Side-chain replacements in a nanobody directed at a FeoA domain-containing protein

The starting design is a 124-residue nanobody (VHH) modelled against a FeoA domain-containing protein from Proteinivoraceae. All structures and changes in binding described here are computed predictions, not measurements.

Target sequence: MFLSDCKRGDKVEIVDITDNWGRTVVIPFGIVKGSKVICQAVIPNGPVVIKKGQGTIALGYPLASKILVKRRWG

Starting design: QVKLEESGGGSVQTGGSLRLTCAASGRGTIITAMGWFRQAPGKEREFVSGINFLLGKTGYADSVKGRFTISRDNAKNTVDLQMNSLKPEDTAIYYCAAVAAYYSGGILAIEMYWGQGTQVTVSS

In silico complex, binder last:
Amino acid sequence: MFLSDCKRGDKVEIVDITDNWGRTVVIPFGIVKGSKVICQAVIPNGPVVIKKGQGTIALGYPLASKILVKRRWG
Amino acid sequence: QVKLEESGGGSVQTGGSLRLTCAASGRGTIITAMGWFRQAPGKEREFVSGINFLLGKTGYADSVKGRFTISRDNAKNTVDLQMNSLKPEDTAIYYCAAVAAYYSGGILAIEMYWGQGTQVTVSS
């Protein structure tokens, strides 16, 4: 599923960033394959707010819709 | 907020050249990347070229490598796309894109902004 498809409270791991542009854009903020995040808020067709470590990041829909994630149970 | 202003589109014959320019402006934001996408009639918008300012990396779609060159003015938030050896398949609306990062209420927002688009037409 894409990060834009997650729901509040979902714990997810980034599997792939399917867009080369999107990948280079988010790498400096530590959003890479293997990153573990918690979806804190999801606005339909809008931004996704994630918790990564101690930081909170809001990603616009064009970026969030290109990030493949899998649910994690931990 | 980020405002993008594009210029330099137009019509040329096959083999010709055009130079596109995009300027980004906005207060309280950091522009972390800028680039170009294009959309031909009946097709999806596709990446053409971009510069990531934080990583110092430049990228090109395979279809334009060797013909297009993206450059940045270090003193300004502007990027130029030099398009050489143009082909009819390069005909499209070209959109400037910028990625901005800013803090709002303790949250780091990373958002993409689009320009209005500029038409590039390459005739046989």

Residues are numbered sequentially along each chain, not by an antibody scheme. The binder's CDR3 lies along a target strand, with backbone hydrogen bonds from binder L108 to target T56 and A58, and from binder I110 to target A58 and G60. Binder I107 rests on the same strand. Binder A101, L108 and I110 gather around target F29, and I110 also reaches target I57, L59 and L63.

Nearby, W21 projects from a target helix and is surrounded by binder A33 of CDR1, F37 and F47 of the framework, and V99 and M112 of CDR3. In CDR2, binder N52 hydrogen-bonds to the backbone of target T24, while binder L54 and L55 together cover target I27, P28 and F29. Each design below is made from, and compared with, the best design so far, called the template.

Design 1. Under the L54F replacement, interaction with the target is predicted to be strongly disfavoured. In the template, this CDR2 leucine lies against target loop residues P28 and F29. With phenylalanine, the binder can no longer be placed reliably on the target. Both side chains are nonpolar, so the likely difficulty is the size and rigidity of the ring. L54 is retained.

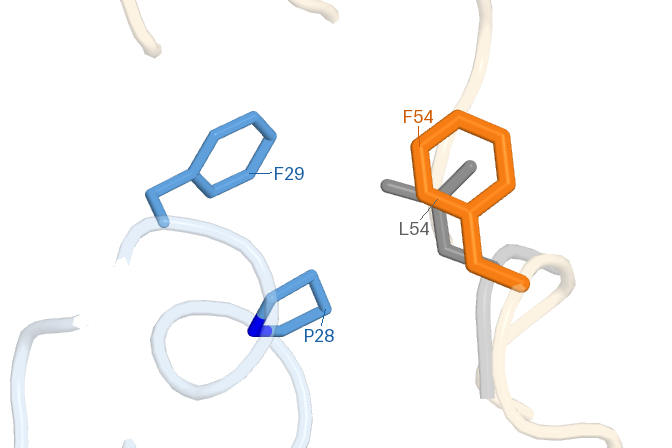
Binder L54F beside target P28 and F29, with the old side chain in gray, the new one in orange and target residues in blue. Only one of the repeated predictions is pictured each time, with dashes for its possible hydrogen bonds; the text follows the consensus of the predictions, so the two can differ.

Design 2. The binder is changed by G35S, with essentially no net effect on predicted binding. This CDR1 glycine only grazes target W21, whereas serine sits against it. At the same time, binder V99 and M112 lose their contacts with that tryptophan, so the gain and the losses may cancel. The template is unchanged.

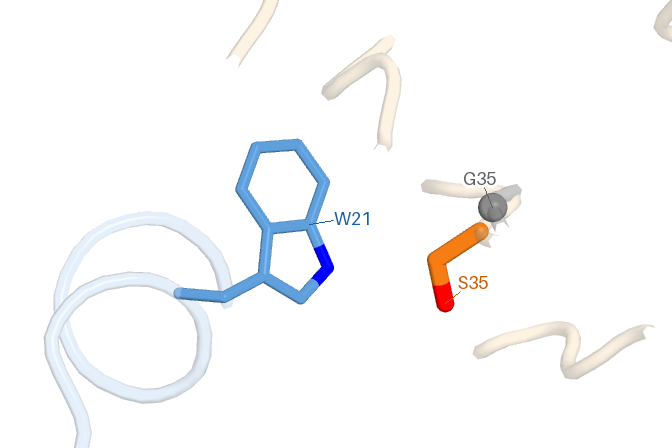
Binder G35S beside target W21.

Design 3. The L55R/A109I/I110V variant is predicted to bind much less strongly. In the template, binder L55 covers target I27 and P28, binder A109 brushes target A58, and binder I110 sits among target F29, I57, L59 and L63. The variant yields no dependable arrangement of the complex. Arginine brings charge to a nonpolar contact, and valine removes a carbon from a closely surrounded side chain. Either could be costly, but this design cannot apportion the loss. None of the replacements is kept.

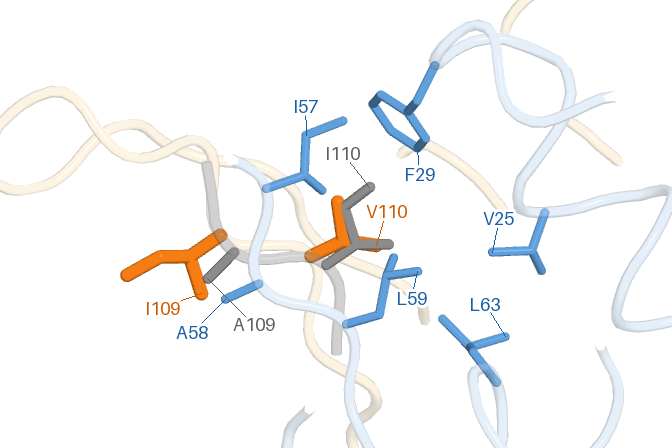
Binder I110V and A109I with target V25, F29, I57, A58, L59 and L63.

Design 4. Here A109I alone keeps predicted binding about steady. Like alanine, isoleucine makes only glancing contact with target A58, although the neighbouring binder L108 gains a contact with target I57. This tolerance suggests that the loss in design 3 comes from L55R, I110V or the combination of replacements. The template keeps A109.

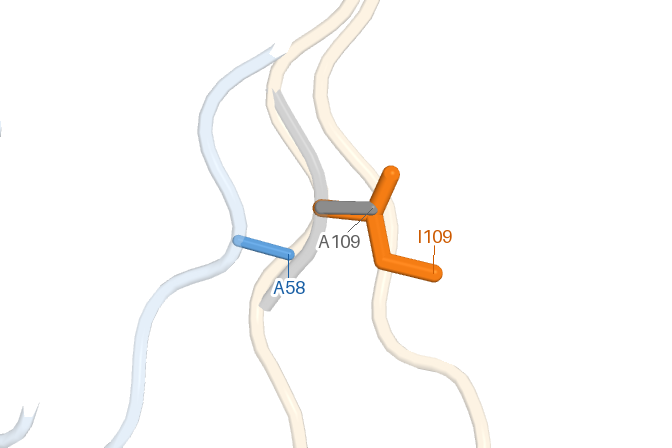
Binder A109I beside target A58.

Design 5. For L108A, the model expects binding to fall. The CDR3 leucine presses its side chain against target F29 while its backbone pairs with target T56 and A58. With alanine, the binder's placement becomes uncertain. Alanine can in principle form the same backbone hydrogen bonds, so the leucine side chain probably helps hold this segment on the strand. L108 stays.

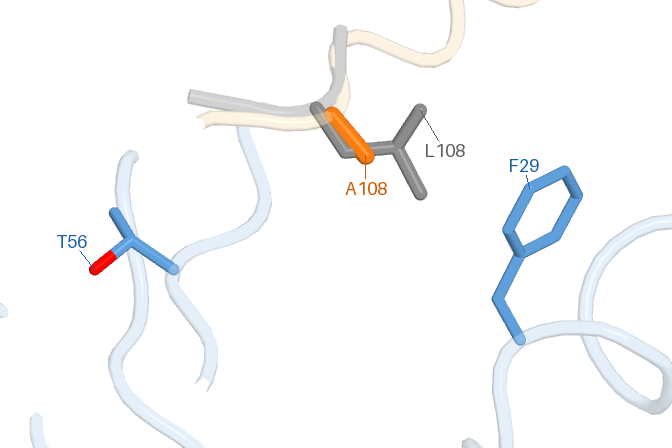
Binder L108A with target F29 and T56.

Design 6. Relative to the template, G106F is predicted to favour complex formation. This CDR3 position is at the edge of the interface, and phenylalanine, like glycine, scarcely meets target T56. The contacts therefore do not explain the gain. Replacing glycine restricts the backbone and might steady the loop just before it pairs with the target, but that is conjecture. This design becomes the template.

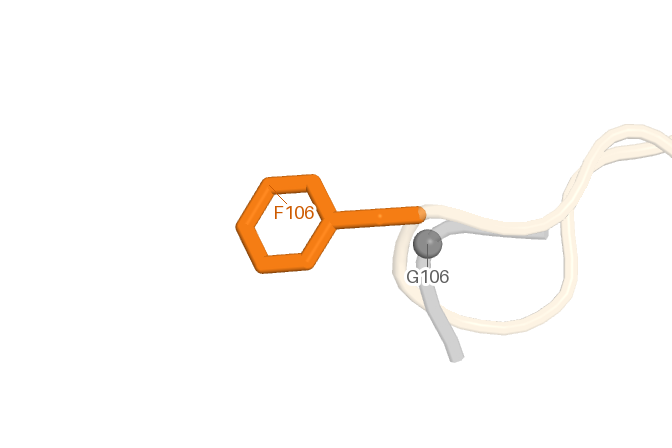
Binder G106F, with no target residue near enough to be drawn.

Design 7. With L54T, the modelled interaction is disfavoured. Leucine spans target P28 and F29, whereas the shorter, more polar threonine reaches only P28. Binder A101 picks up a contact with target F29, apparently without making up the difference. Taken with design 1, this suggests that the site suits a nonpolar side chain of intermediate size. The template keeps L54.

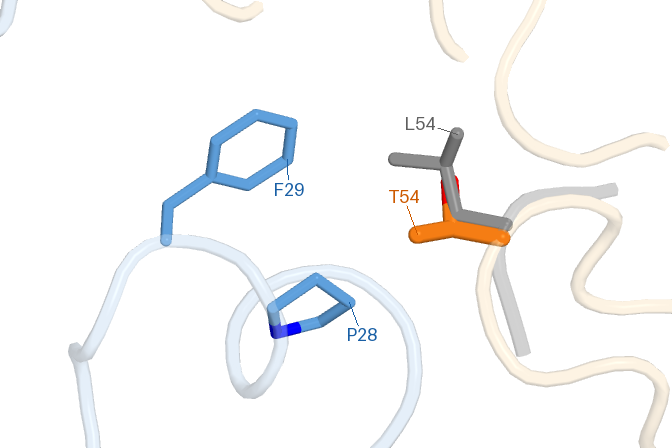
Binder L54T with target P28 and F29.

Design 8. The binder is changed by F106L, and little or no change in computed binding follows. Leucine remains as marginal to target T56 as phenylalanine is. Whatever position 106 contributes in this template, it does not appear to require an aromatic ring. F106 is carried forward.

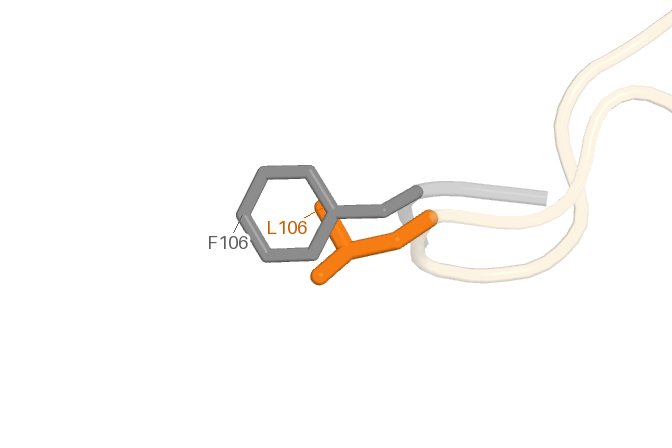
Binder F106L, with no target residue close enough to show.

Design 9. The I110F variant is expected to bind far less strongly. In the template, this isoleucine fits among target F29, I57 and L59, and its backbone bonds to target A58 and G60. No reliable bound structure emerges with phenylalanine. A plausible reading is that the ring does not fit this nonpolar recess, and that displacing the residue also disturbs the backbone pairing. I110 is retained.

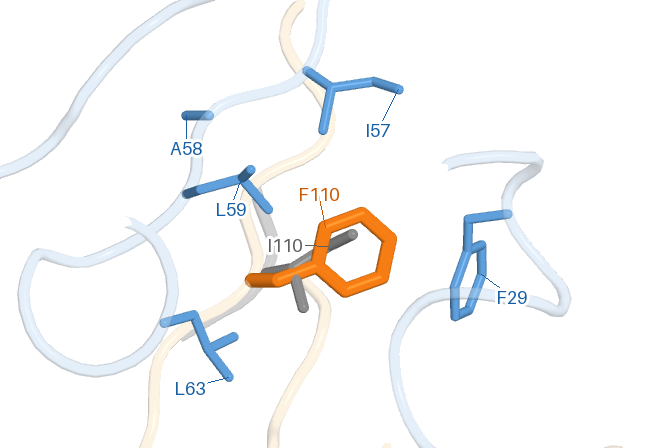
Binder I110F among target F29, I57, A58, L59 and L63.

Design 10. Here G50A/L55I/L108E sharply lowers predicted binding. In the template's CDR2, G50 lightly touches target W21, and L55 rests on target T24 and P28. In CDR3, L108 meets target F29 and pairs with the strand. The variant's position on the target is too uncertain to assign new contacts. Glutamate is a reasonable suspect, since it puts a charge where leucine covers an aromatic ring. However, the added methyl group at position 50 and the altered branching at position 55 may also matter. The template is unchanged.

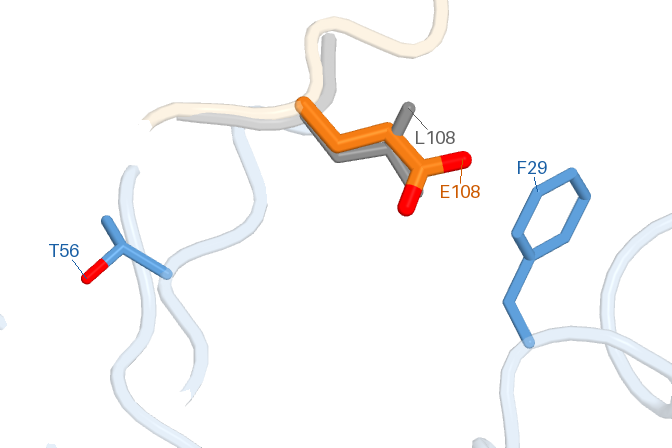
Binder L108E with target F29 and T56.

Design 11. For M112V, the model expects binding to hold. The CDR3 methionine contacts target W21 and P62, and valine keeps both while adding target L63. A shorter, branched nonpolar residue thus seems to serve about equally well, and the additional contact brings no evident benefit. M112 stays in the template.

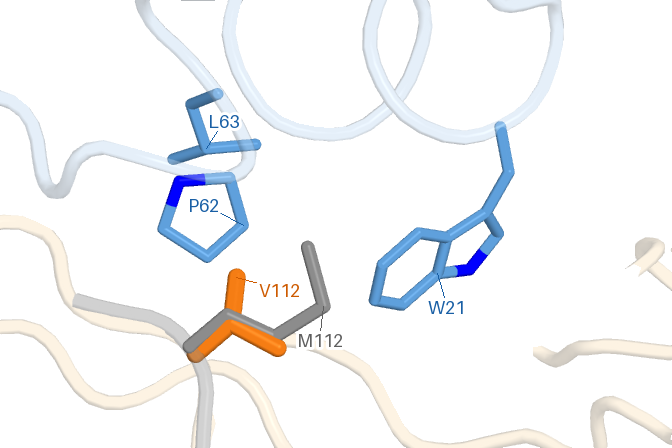
Binder M112V with target W21, P62 and L63.

Design 12. Compared with the template, L108R is predicted to disfavour complex formation strongly. Leucine lies on target F29 and bonds through its backbone to target T56 and A58, whereas the arginine variant has no well-defined bound position. A long, charged side chain is probably a poor partner for this nonpolar surface. Together with the alanine result, this suggests that position 108 needs both bulk and hydrophobicity. L108 is retained.

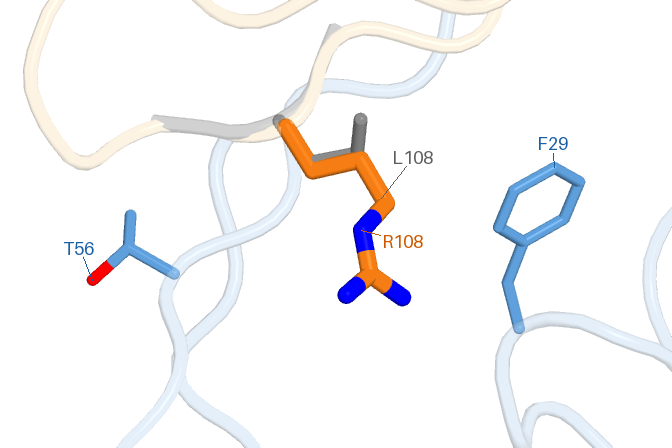
Binder L108R with target F29 and T56.

Design 13. Under A100G/I110L/M112I, the computed interaction is heavily disfavoured. In the template's CDR3, A100 has no persistent contact with the target, I110 sits among target F29, I57 and L59, and M112 touches target W21 and P62. The variant cannot be positioned with confidence. Because position 112 accepts valine and position 110 is sensitive to phenylalanine, suspicion falls on the altered shape of I110L. That replacement is not isolated, however, and glycine at position 100 could also loosen the loop. None is carried forward.

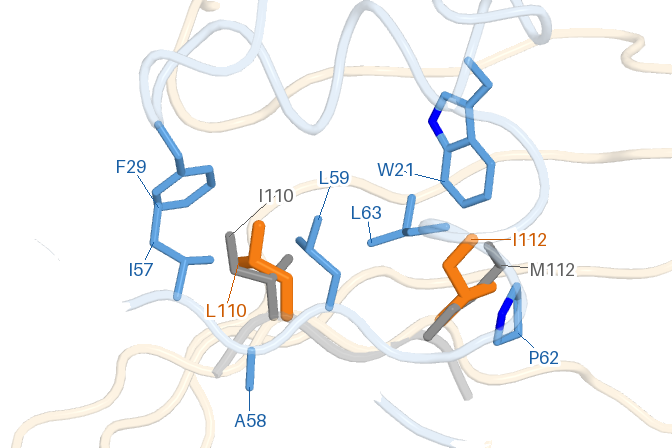
Binder I110L and M112I with target W21, F29, I57, A58, L59, P62 and L63.

Design 14. The binder is changed by N52Y, and what follows is a large enhancement of predicted binding. The CDR2 asparagine forms a hydrogen bond to the backbone of target T24. Tyrosine gives up that bond and instead lies across target W21, T24 and V25, while binder A101 gains contact with target F29. Covering this largely nonpolar helix face with a broad ring appears to be worth more than the polar contact it replaces. This design, carrying N52Y/G106F, becomes the template.

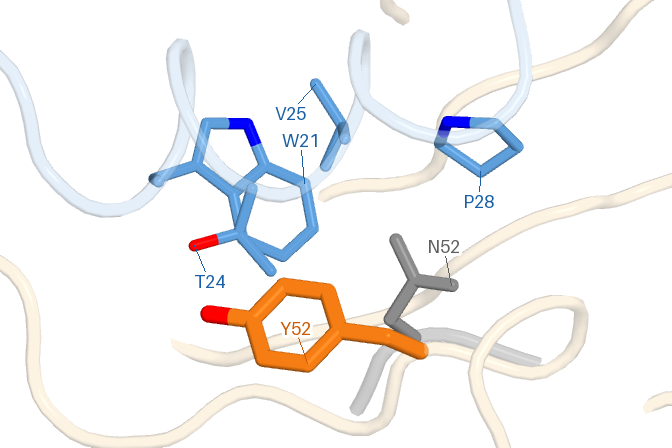
Binder N52Y with target W21, T24, V25 and P28.

Design 15. The L55M variant is predicted to bind about as strongly as the template. Methionine rests on target I27 and P28 just as leucine does. The two are similar in size and both nonpolar, which probably lets them cover this surface equally well. L55 is kept.

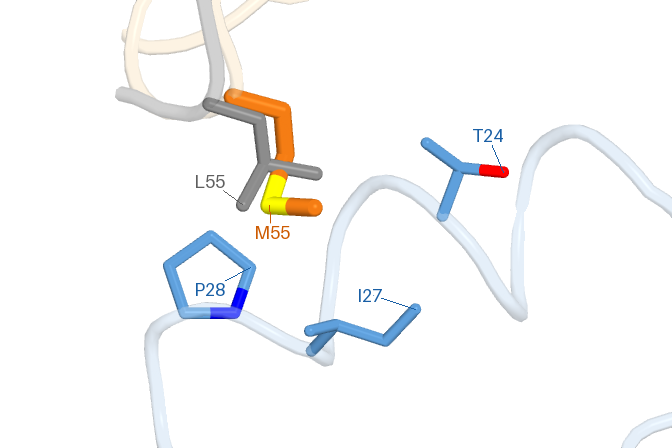
Binder L55M with target T24, I27 and P28.

Design 16. Here T29V/G56N/A109Y raises predicted binding. Binder positions 29 in CDR1 and 56 in CDR2 make no lasting contact with the target before or after replacement. At position 109, tyrosine settles against target A58, which alanine only brushes, while binder M112 loses its contact with target P62. Better coverage of the strand by tyrosine, which isoleucine does not achieve in design 4, is a possible explanation. Indirect effects of the other two replacements cannot be excluded, so the gain belongs to the set. All three enter the template.

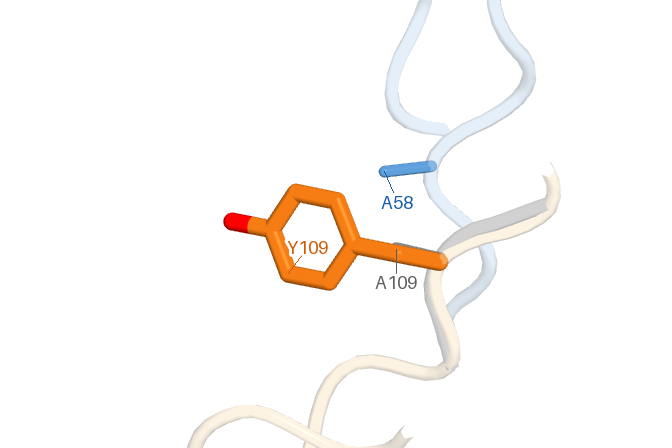
Binder A109Y beside target A58.

Design 17. For A97Y, the model expects binding to fall steeply. This alanine, at the base of CDR3, is just within reach of target W21. Tyrosine makes no stable target contact of its own, and binder V99 loses its contact with W21. The large ring may crowd the binder residues that receive the tryptophan. A97 is retained.

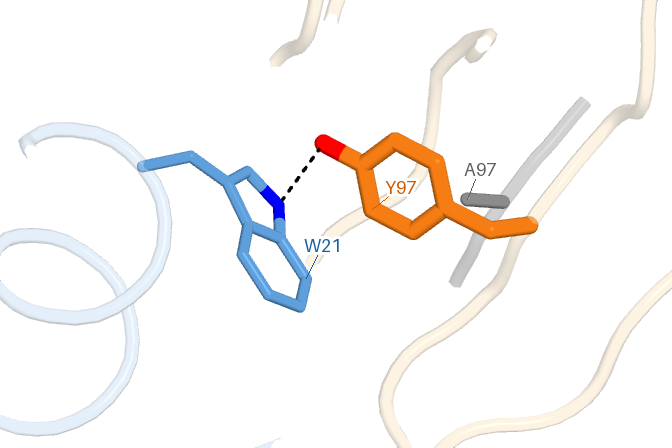
Binder A97Y beside target W21.

Design 18. Relative to the template, the reversion F106G leaves predicted complex formation essentially unaffected. Either residue only skims target T56, and with glycine, binder I107 gains a contact with target I57. The advantage of phenylalanine in design 6 is therefore not reproduced in this background. The replacements adopted since may make it redundant, though the contacts do not settle this. The template keeps F106.

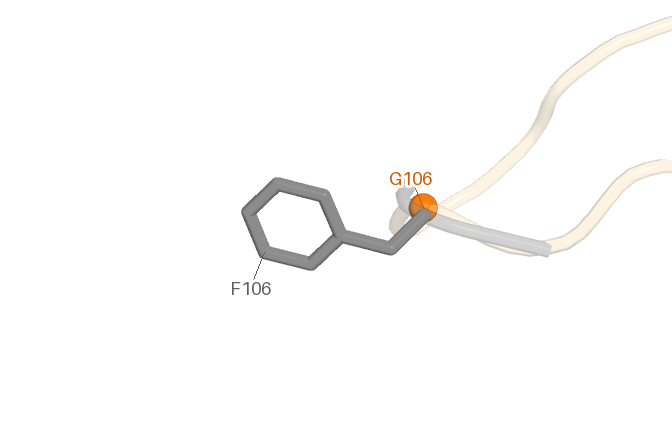
Binder F106G, with no target residue near enough to appear.

The best design overall is design 16, which differs from the start by T29V/N52Y/G56N/G106F/A109Y. It is predicted to bind far more strongly than the starting design, and its interface is modelled with confidence.

Final design: QVKLEESGGGSVQTGGSLRLTCAASGRGVIITAMGWFRQAPGKEREFVSGIYFLLNKTGYADSVKGRFTISRDNAKNTVDLQMNSLKPEDTAIYYCAAVAAYYSGFILYIEMYWGQGTQVTVSS

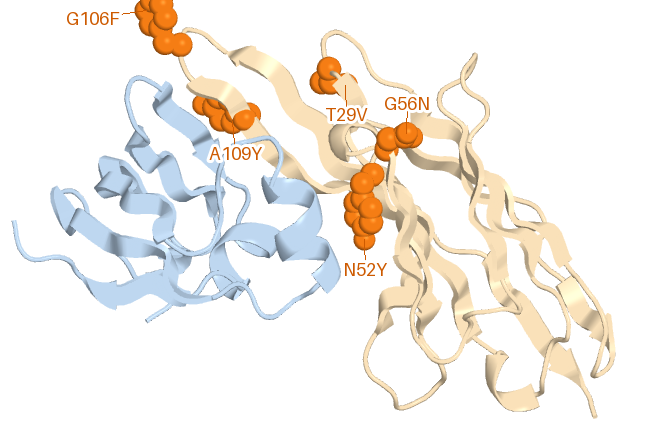
The whole final complex, with the target in pale blue, the binder in pale orange and the side chains that differ from the start as orange spheres.

Against this target, the predictions favour a binder that pairs its CDR3 backbone with target T56, A58 and G60 and supports that pairing with closely fitted nonpolar side chains around target F29. Leucine is preferred at binder position 108 and isoleucine at 110. Every design that alters either fares worse, although glutamate at 108 and valine or leucine at 110 are seen only alongside other replacements. In CDR2, the predictions favour tyrosine at 52 across the target helix, the clearest gain from a single replacement. They also favour leucine at 54 and leucine or methionine at 55, over target I27 and P28.

Target W21 is received by binder A33, F37, F47, Y52, V99 and M112, with a small residue favoured nearby at 97. There is more latitude at binder position 112, which accepts valine, at 35, which accepts serine, and at the peripheral position 106. Tyrosine at 109 is favoured in company with T29V/G56N. The predictions argue against shortening or charging position 108, placing a small polar residue at 54, and introducing aromatic rings at 54, 97 or 110.